# Designing a minibinder against UbiX

The target is UbiX, a bacterial flavin prenyltransferase. The site considered here spans two helices, a short strand and the adjoining loops, where hydrophobic side chains lie among charged ones.

Target sequence: MQHILVAITGASGAVYGLRLVEELLASKCRVTLLLSRSGRQVLAHETGLDWQGSVAQRLRKMREHFTCGEQLMHYDEDDMFAPPASGSASPTAMVVAPCSMGTAGRLAAGISGNLIERAADVALKEGRTLLLVPRETPLSAIHLENLLRLSRAGARIVPAMPAFYQQPQSMAELIDFMVGKILDGLGIEHKLFRRWGDDAS

The binder has 77 residues and meets the site with two helices.

Starting sequence: SNDLAGLSPEEQAAERARRAEIRRIIDQIIAVFLEIEQLYEDLEDNADDEVAKQQLIQQVEDDFNELDELMEELAAV

Structure prediction before any mutation:
């Protein structure tokens, strides 16, 4: 059973993180969900999900939303004693989706000031999969240099599409494509989009 | 495939045209996404060539601008 750490940070596209968690739970993975403070704010603004309160209250709301039990864990971003902060705690991989460019910049500088940053640092140091889905428009040259530095340090960078809500069915297909690309990066089988050559002739 | 059956022939043709336009825009969005993925690989491959790197950075910015335009087109259909 794989254990995937998913972090949602303060960039547009919280839906990608939510849909990724849904697909991981459907694939019988254990999931640890982390939210930065700004990620919680963006999530509420974009989706209406109000995951505030104590860690226990937030975890209950998350488990209700995803209709799951102990498969899903959550810790406060300030809890530097939580299992993700330890090299011996064993998520198979970590995904930051969406990844704000502020988070990417701090990671590129080697800063580990919160649990998300610490867990990403542990993933890089231990040679475990770290997948970043950066979202920023417009991207500056500084942002791209930070992403390049992280890629050279072993992170995998997956581009993010913008999110919008005027065509929900069309967005569902694009969200599935994005999440499918993330699952490919994690080595997890899925059927979210049709692959070239998969059809029997 | 018969979800249009309650519409007049003229309304059916209009909805089929709308769906075809949506499909076209989605295909373009996916193509631009795949170009950006390739550009990230090209940036890694050219990390030590400052001229090539700056050209690739500009192409990434241009592709994200095109992606934004396509997303606005999709929202408008």
């Amino acid at each position: 059973m794989q254990h995937i750490l998913v972090a949602i940070t303060g960039a547009s596209g919280a839906v990608y993180g939510l849909r990724l968690v849904e697909e991981l739970l459907a694939s019988k993975c254990r999931v640890t969900l982390l939210l930065s403070r700004s990620g919680r704010q963006v999530l509420a603004h974009e989706t209406g999900l109000d995951w505030q309160g104590s860690v226990a209250q937030r975890l209950r709301k998350m488990r209700e939303h995803f209709t799951c039990g102990e498969q899903l864990m959550h810790y406060d971003e300030d809890d530097m004693f939580a299992p993700p902060a330890s090299g011996s705690a064993s998520p198979t991989a970590m995904v930051v989706a969406p990844c704000s460019m502020g988070t990417a910049g701090r990671l590129a500088a080697g800063i580990s000031g919160n649990l998300i940053e610490r867990a990403a640092d542990v993933a890089l140091k231990e040679g475990r999969t770290l997948l970043l889905v950066p979202r920023e428009t417009p991207l500056s040259a500084i942002h791209l240099e930070n992403l390049l530095r992280l890629s050279r340090a072993g992170a995998r960078i997956v581009p993010a599409m913008p999110a919008f809500y005027q065509q929900p069915q069309s967005m569902a297909e694009l969200i599935d494509f994005m999440v499918g690309k993330i699952l490919d990066g994690l080595g997890i089988e899925h059927k979210l989009f049709r692959r070239w050559g998969d059809d029997a002739s | 495939s018969n979800d249009l059956a309650g519409l007049s022939p003229e309304e059916q043709a209009a909805e089929r045209a709308r769906r075809a336009e949506i499909r076209r825009i989605i295909d373009q969005i996916i193509a631009v996404f795949l170009e950006i993925e390739q550009l990230y690989e090209d940036l890694e491959d050219n990390a030590d060539d400052e001229v090539a790197k700056q050209q690739l950075i500009q192409q990434v910015e241009d592709d994200f601008n095109e992606l934004d335009e396509l997303m606005e087109e999709l929202a408008a259909v």

All structures and binding effects described here are inferred by computation, not observed in experiments. Each variant changes binder residues in the current lead, initially the starting design, and is compared with that lead.

1. Ile57Met is expected to reduce affinity. In the binder's second helix, Ile57 rests against target Ala141 and Leu144. Methionine is longer and more flexible and may fit less well in these surroundings, but the variant has no reliable bound model to check. The starting design remains the current lead.

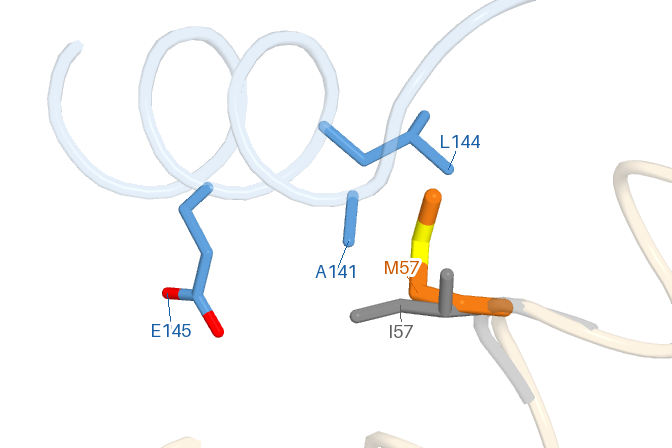
Ile57Met is overlaid on the earlier pose, with the old side chain gray, the new one orange, and target Ala141, Leu144 and Glu145 blue. The close-ups each come from a single predicted structure, whose polar contacts are dashed; only those that persist from model to model count as bonds in the text.

2. With Ile30Val/Glu44Tyr, predicted affinity decreases. Both positions lie in the first helix. The smaller valine still touches target Phe177, while tyrosine keeps contact with target Leu148 but replaces a hydrogen bond to target Ser151 with simple packing. Either change could be responsible, and neither is kept.

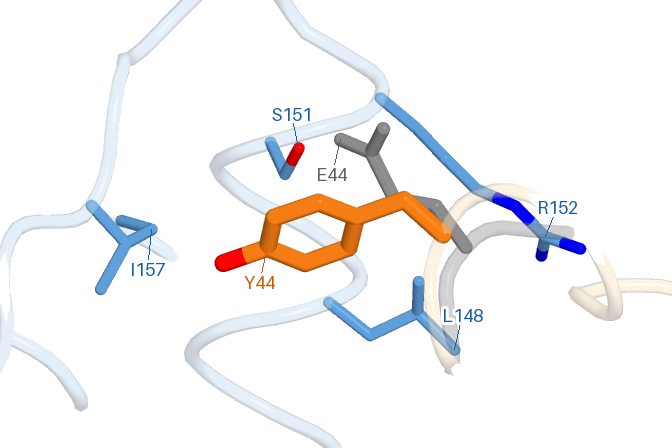
Glu44Tyr is shown with target Leu148, Ser151, Arg152 and Ile157.

3. Asp68Asn is strongly disfavored by the calculation. Asp68, in the second helix, lies against target Thr137, whereas the variant cannot be placed with confidence. Asparagine is similar in size but neutral, which suggests that the negative charge matters, although that contact alone does not explain why.

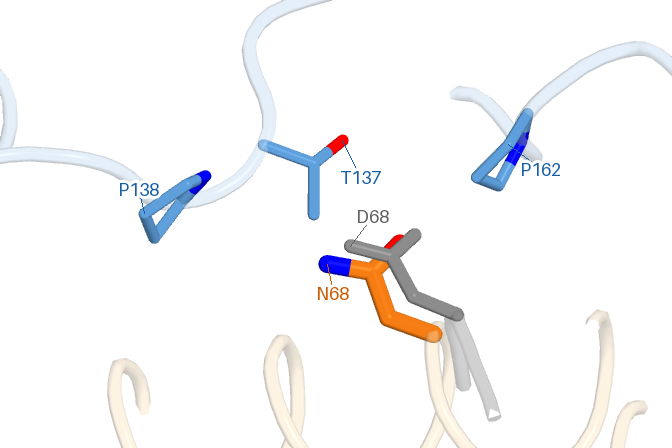
Asp68Asn appears beside target Thr137, Pro138 and Pro162.

4. Arg23Tyr/Met71Tyr is predicted to bind much more weakly. Arg23 in the first helix forms a salt bridge with target Glu173, and Met71 in the second nestles among target Pro162, Phe164, Met171 and Leu174. Tyrosine lacks the charge for the first role and may be too bulky for the second. No dependable pose emerges.

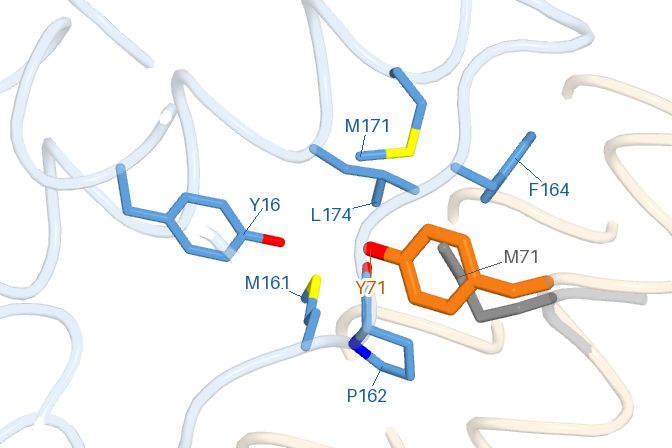
Met71Tyr is overlaid on the earlier pose near target Pro162, Phe164, Met171 and Leu174.

5. Glu37Lys/Ile57Val makes the modelled interaction much weaker. Glu37, in the first helix, touches target Pro159 and pairs with target Lys181, so lysine would bring like charges together. Valine shortens the side chain facing target Ala141 and Leu144. Both could hurt, but the variant's placement is uncertain.

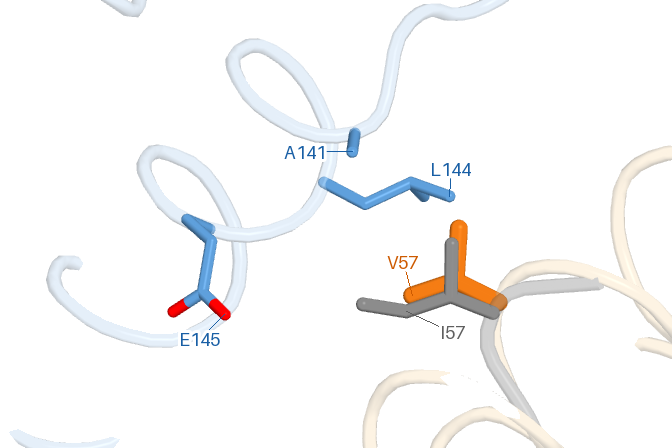
Ile57Val is superimposed on the earlier pose beside target Ala141, Leu144 and Glu145.

6. Glu44Lys/Val60Ile is expected to enhance affinity. Lys44 leans on target Ser151, giving up the glutamate's hydrogen bond and its contact with target Leu148, which binder Leu43 now meets. In the second helix, Ile60 offers target Leu144 a larger hydrophobic group. Binder Glu61 also gains a hydrogen bond to the backbone of target Ala141. The credit cannot be divided, and both changes enter the current lead.

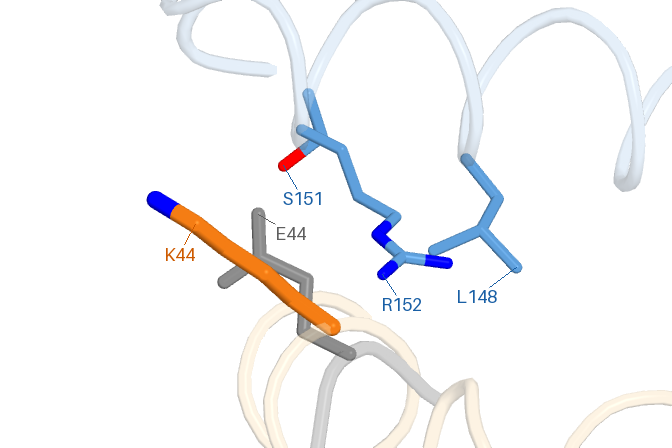
Glu44Lys is drawn with target Leu148, Ser151 and Arg152.

7. With Phe33His, predicted affinity drops sharply. From the first helix, Phe33 reaches target Pro159, Met161, Phe177, Met178 and Lys181. Histidine keeps most of these neighbours and hydrogen-bonds to the Pro159 backbone, but loses Lys181. The new bond apparently cannot make up for a smaller, more polar ring in a largely hydrophobic pocket.

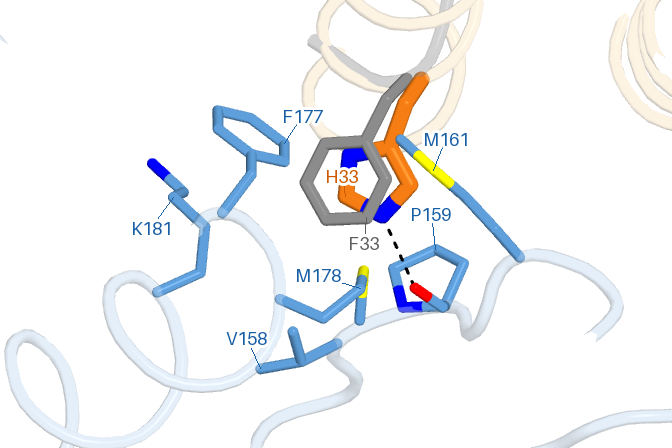
Phe33His is shown among target Pro159, Met161, Phe177, Met178 and Lys181.

8. The calculation strongly disfavors Phe33Asn. A small polar amide replaces the ring in that same pocket, and no trustworthy bound arrangement results. Together with histidine, this points to a need for hydrophobic bulk.

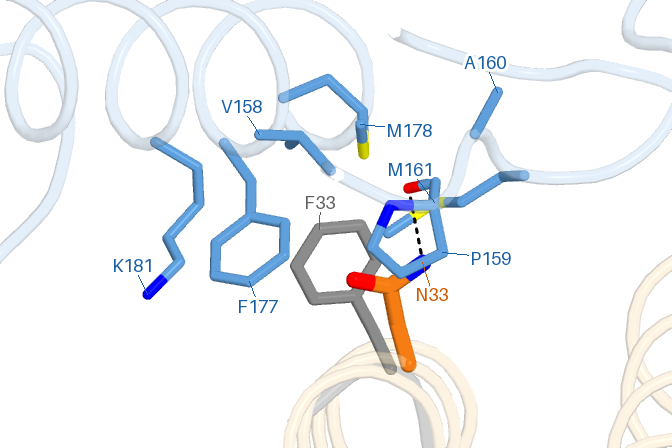
Phe33Asn appears with target Pro159, Met161, Phe177 and Met178.

9. Ile26Tyr/Glu37Tyr is expected to reduce affinity greatly. In the current lead, first-helix Ile26 sits against target Ser170 and Glu173, while Glu37 pairs with target Lys181. Crowding by a larger ring or loss of the salt bridge could be the cause, but the model is too uncertain to tell.

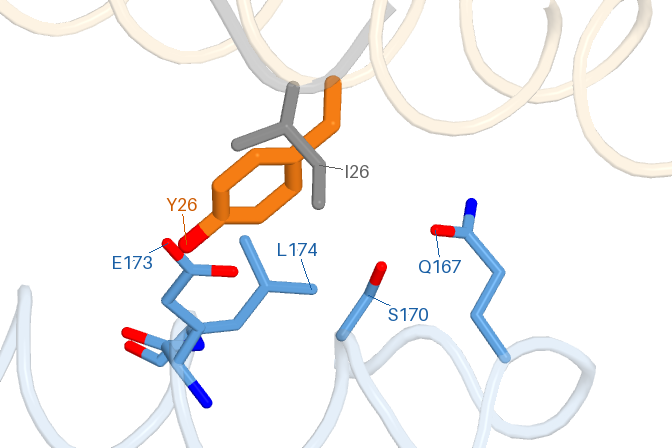
Ile26Tyr is drawn near target Gln167, Ser170, Glu173 and Leu174.

10. With Leu43Glu/Glu61Ile, the modelled interaction gets much weaker. The first change puts a charge where leucine covers hydrophobic target Leu148. The second removes the side chain that hydrogen-bonds to the backbone of target Ala141. The new contacts cannot be read reliably, and the pair is dropped.

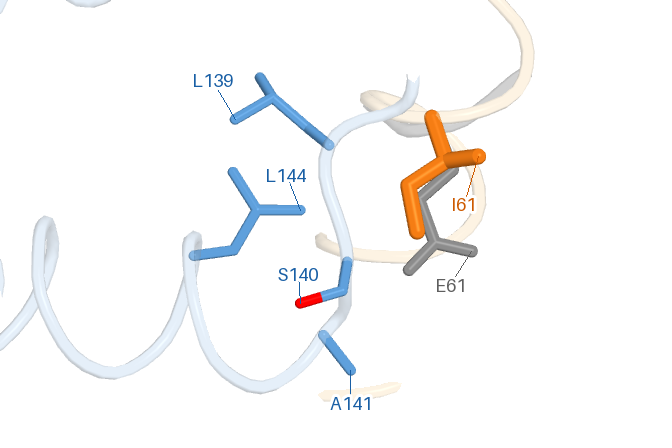
Glu61Ile is overlaid on the earlier pose with target Leu139, Ser140, Ala141 and Leu144.

11. Phe64Asp is predicted to bind much more tightly. At this second-helix position, both side chains touch target Leu139. Elsewhere, binder Asp68 gains a salt bridge with target Arg135 and binder Tyr40 reaches target Leu144, though Ile26 loses target Glu173. A small acidic residue may let the helix settle better beside the arginine-bearing loop, so a large hydrophobic group is not always preferable. This variant becomes the current lead.

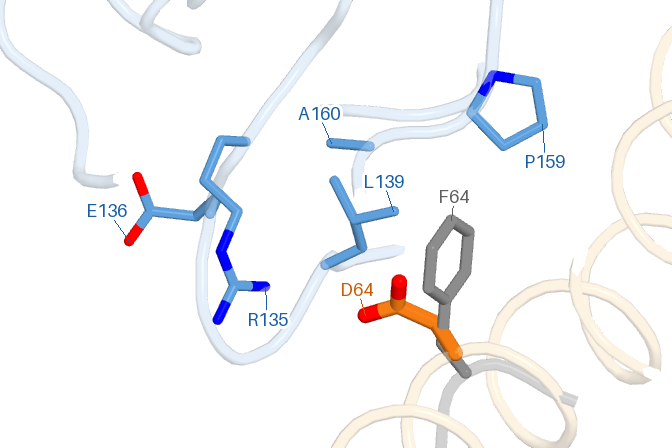
Phe64Asp is shown with target Arg135, Glu136, Leu139 and Pro159.

12. For Phe33Asp/Ile57Met, predicted affinity falls steeply. Aspartate would put a charge in the phenylalanine's hydrophobic pocket, while methionine replaces an isoleucine touching target Ala141, Leu144 and Glu145. No convincing pose is found. The other results at position 33 make aspartate a likely cause, but this pair does not isolate it.

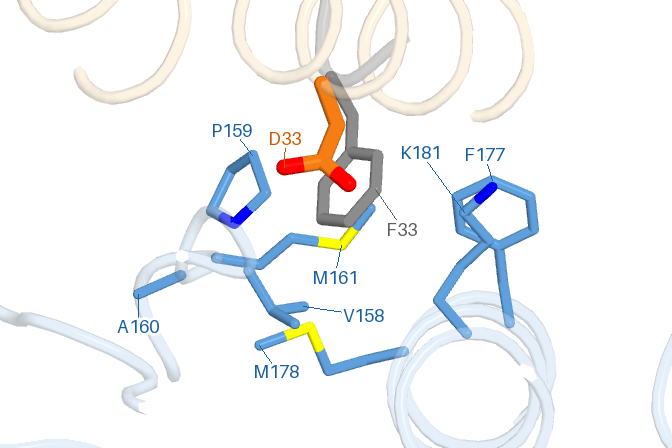
Phe33Asp is superimposed on the earlier pose among target Pro159, Met161, Phe177 and Lys181.

13. Phe33His, now made in the lead carrying Asp64, is strongly disfavored by the calculation. Histidine again hydrogen-bonds to the backbone of target Pro159, but its packing shrinks to target Met161 and Phe177. The preference for phenylalanine holds in both backgrounds.

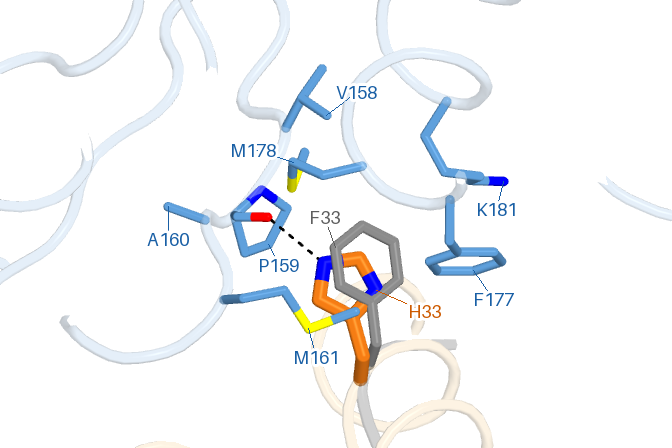
Phe33His is drawn beside target Pro159, Ala160, Met161 and Phe177.

14. Leu43Met/Glu61Thr is predicted to bind more weakly. Methionine preserves the contact with target Leu148. The short threonine loses the hydrogen bond to target Ala141 and only grazes target Leu139 and Leu144. Its limited reach is a plausible cause, though methionine may contribute.

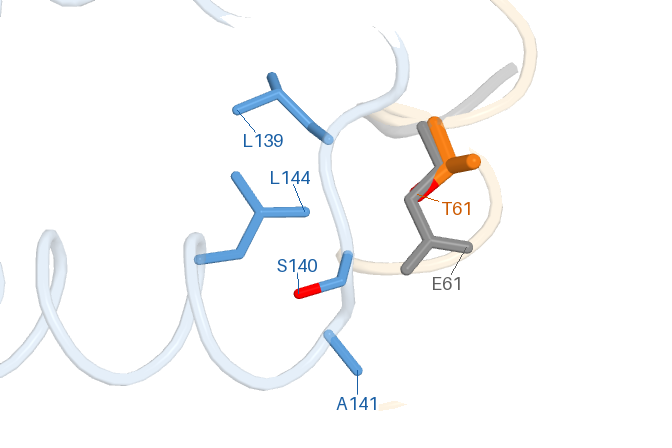
Glu61Thr appears with target Leu139, Ser140, Ala141 and Leu144.

15. Lys44Gly/Ala75Leu greatly weakens the modelled interaction. Glycine gives up the packing against target Ser151, scarcely reaches target Leu148 and may destabilize the first helix. Near the end of the second helix, the Ala75 backbone hydrogen-bonds to target Gln167, whereas leucine finds no consistent partner. Either loss may matter.

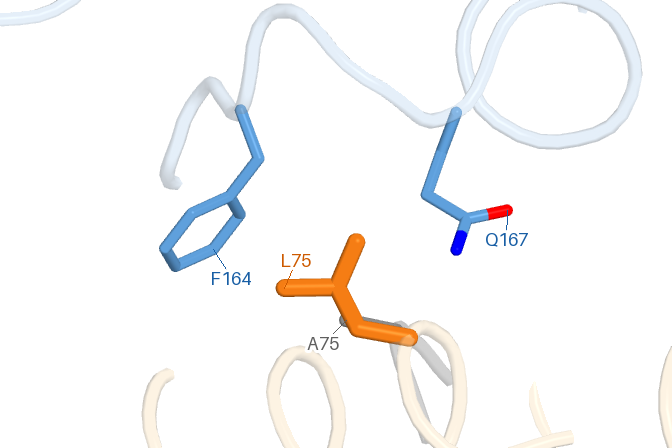
Ala75Leu is shown near target Phe164 and Gln167.

16. Lys53Met is expected to reduce affinity substantially. In the second helix, Lys53 both touches target Leu148 and forms a salt bridge with target Glu145. Methionine keeps only the packing, which suggests that the charge is important. Binder Phe33 and Glu37 also lose contact with target Pro159. Lysine stays.

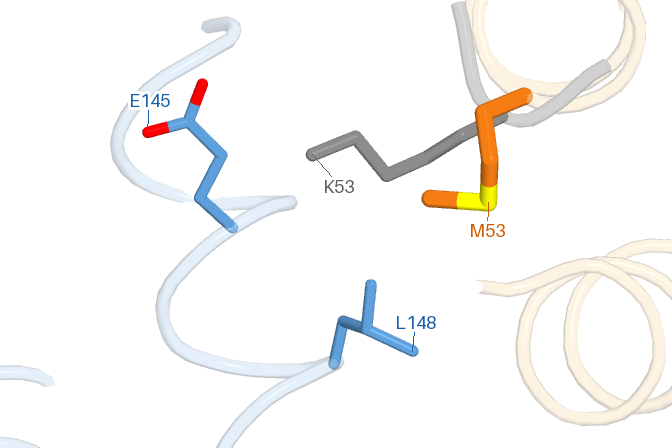
Lys53Met is drawn with target Glu145 and Leu148.

17. With Ile57Met/Glu61Met, predicted affinity increases. Met57 retains target Leu144 and Glu145 but leaves Ala141. Met61 gives up the hydrogen bond to that alanine and spreads across target Leu139, Ser140 and Leu144. Since Ile57Met alone is disfavored in the starting design, the benefit may come from Met61, from the pairing or from the altered background. Both changes are kept.

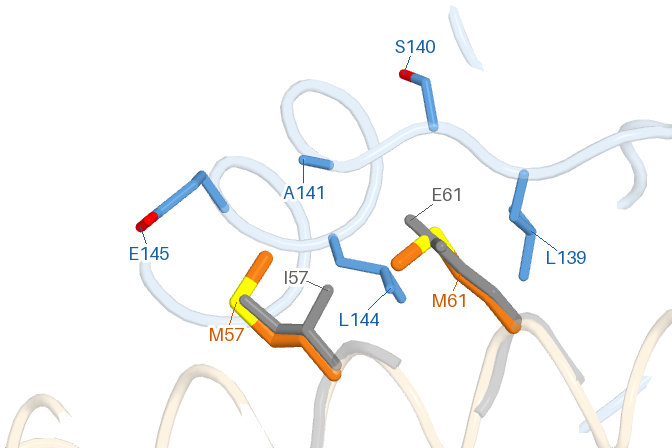
Glu61Met and Ile57Met appear with target Leu139, Ser140, Ala141, Leu144 and Glu145.

The best design overall is variant 17, which carries Glu44Lys/Ile57Met/Val60Ile/Glu61Met/Phe64Asp and is predicted to bind much more tightly than the start.

Final sequence: SNDLAGLSPEEQAAERARRAEIRRIIDQIIAVFLEIEQLYEDLKDNADDEVAKQQLMQQIMDDDNELDELMEELAAV

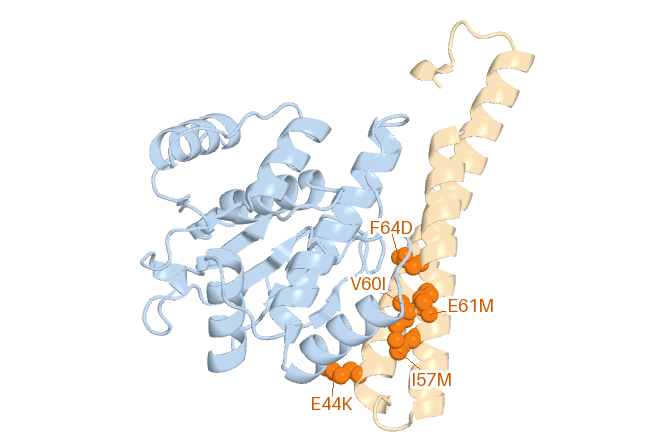
The final complex is shown with the target pale blue, the binder pale orange and the side chains that differ from the start as orange spheres.

Against this target, the predictions favor a hydrophobic core. Binder Phe33 fills the pocket around target Pro159, Met161 and Phe177, supported by binder Ile29, Ile30 and Tyr40, while flexible Met71 lies among target Pro162, Phe164 and Met171. Nonpolar side chains at binder positions 43, 57, 60 and 61 cover target Leu139, Leu144 and Leu148, although the evidence for them comes mostly from paired changes.

Around that core, the predictions favor complementary charges: binder Lys53 opposite target Glu145, Asp68 opposite target Arg135, and a small acidic residue at position 64. The salt bridges from binder Arg23 and Glu37 to target Glu173 and Lys181 also look worth keeping, though neither is tested alone. The calculations argue most clearly against polar residues at position 33 and against removing the charge at 53 or 68, and more tentatively against a charge at 43, glycine at 44 or a bulky ring at 71.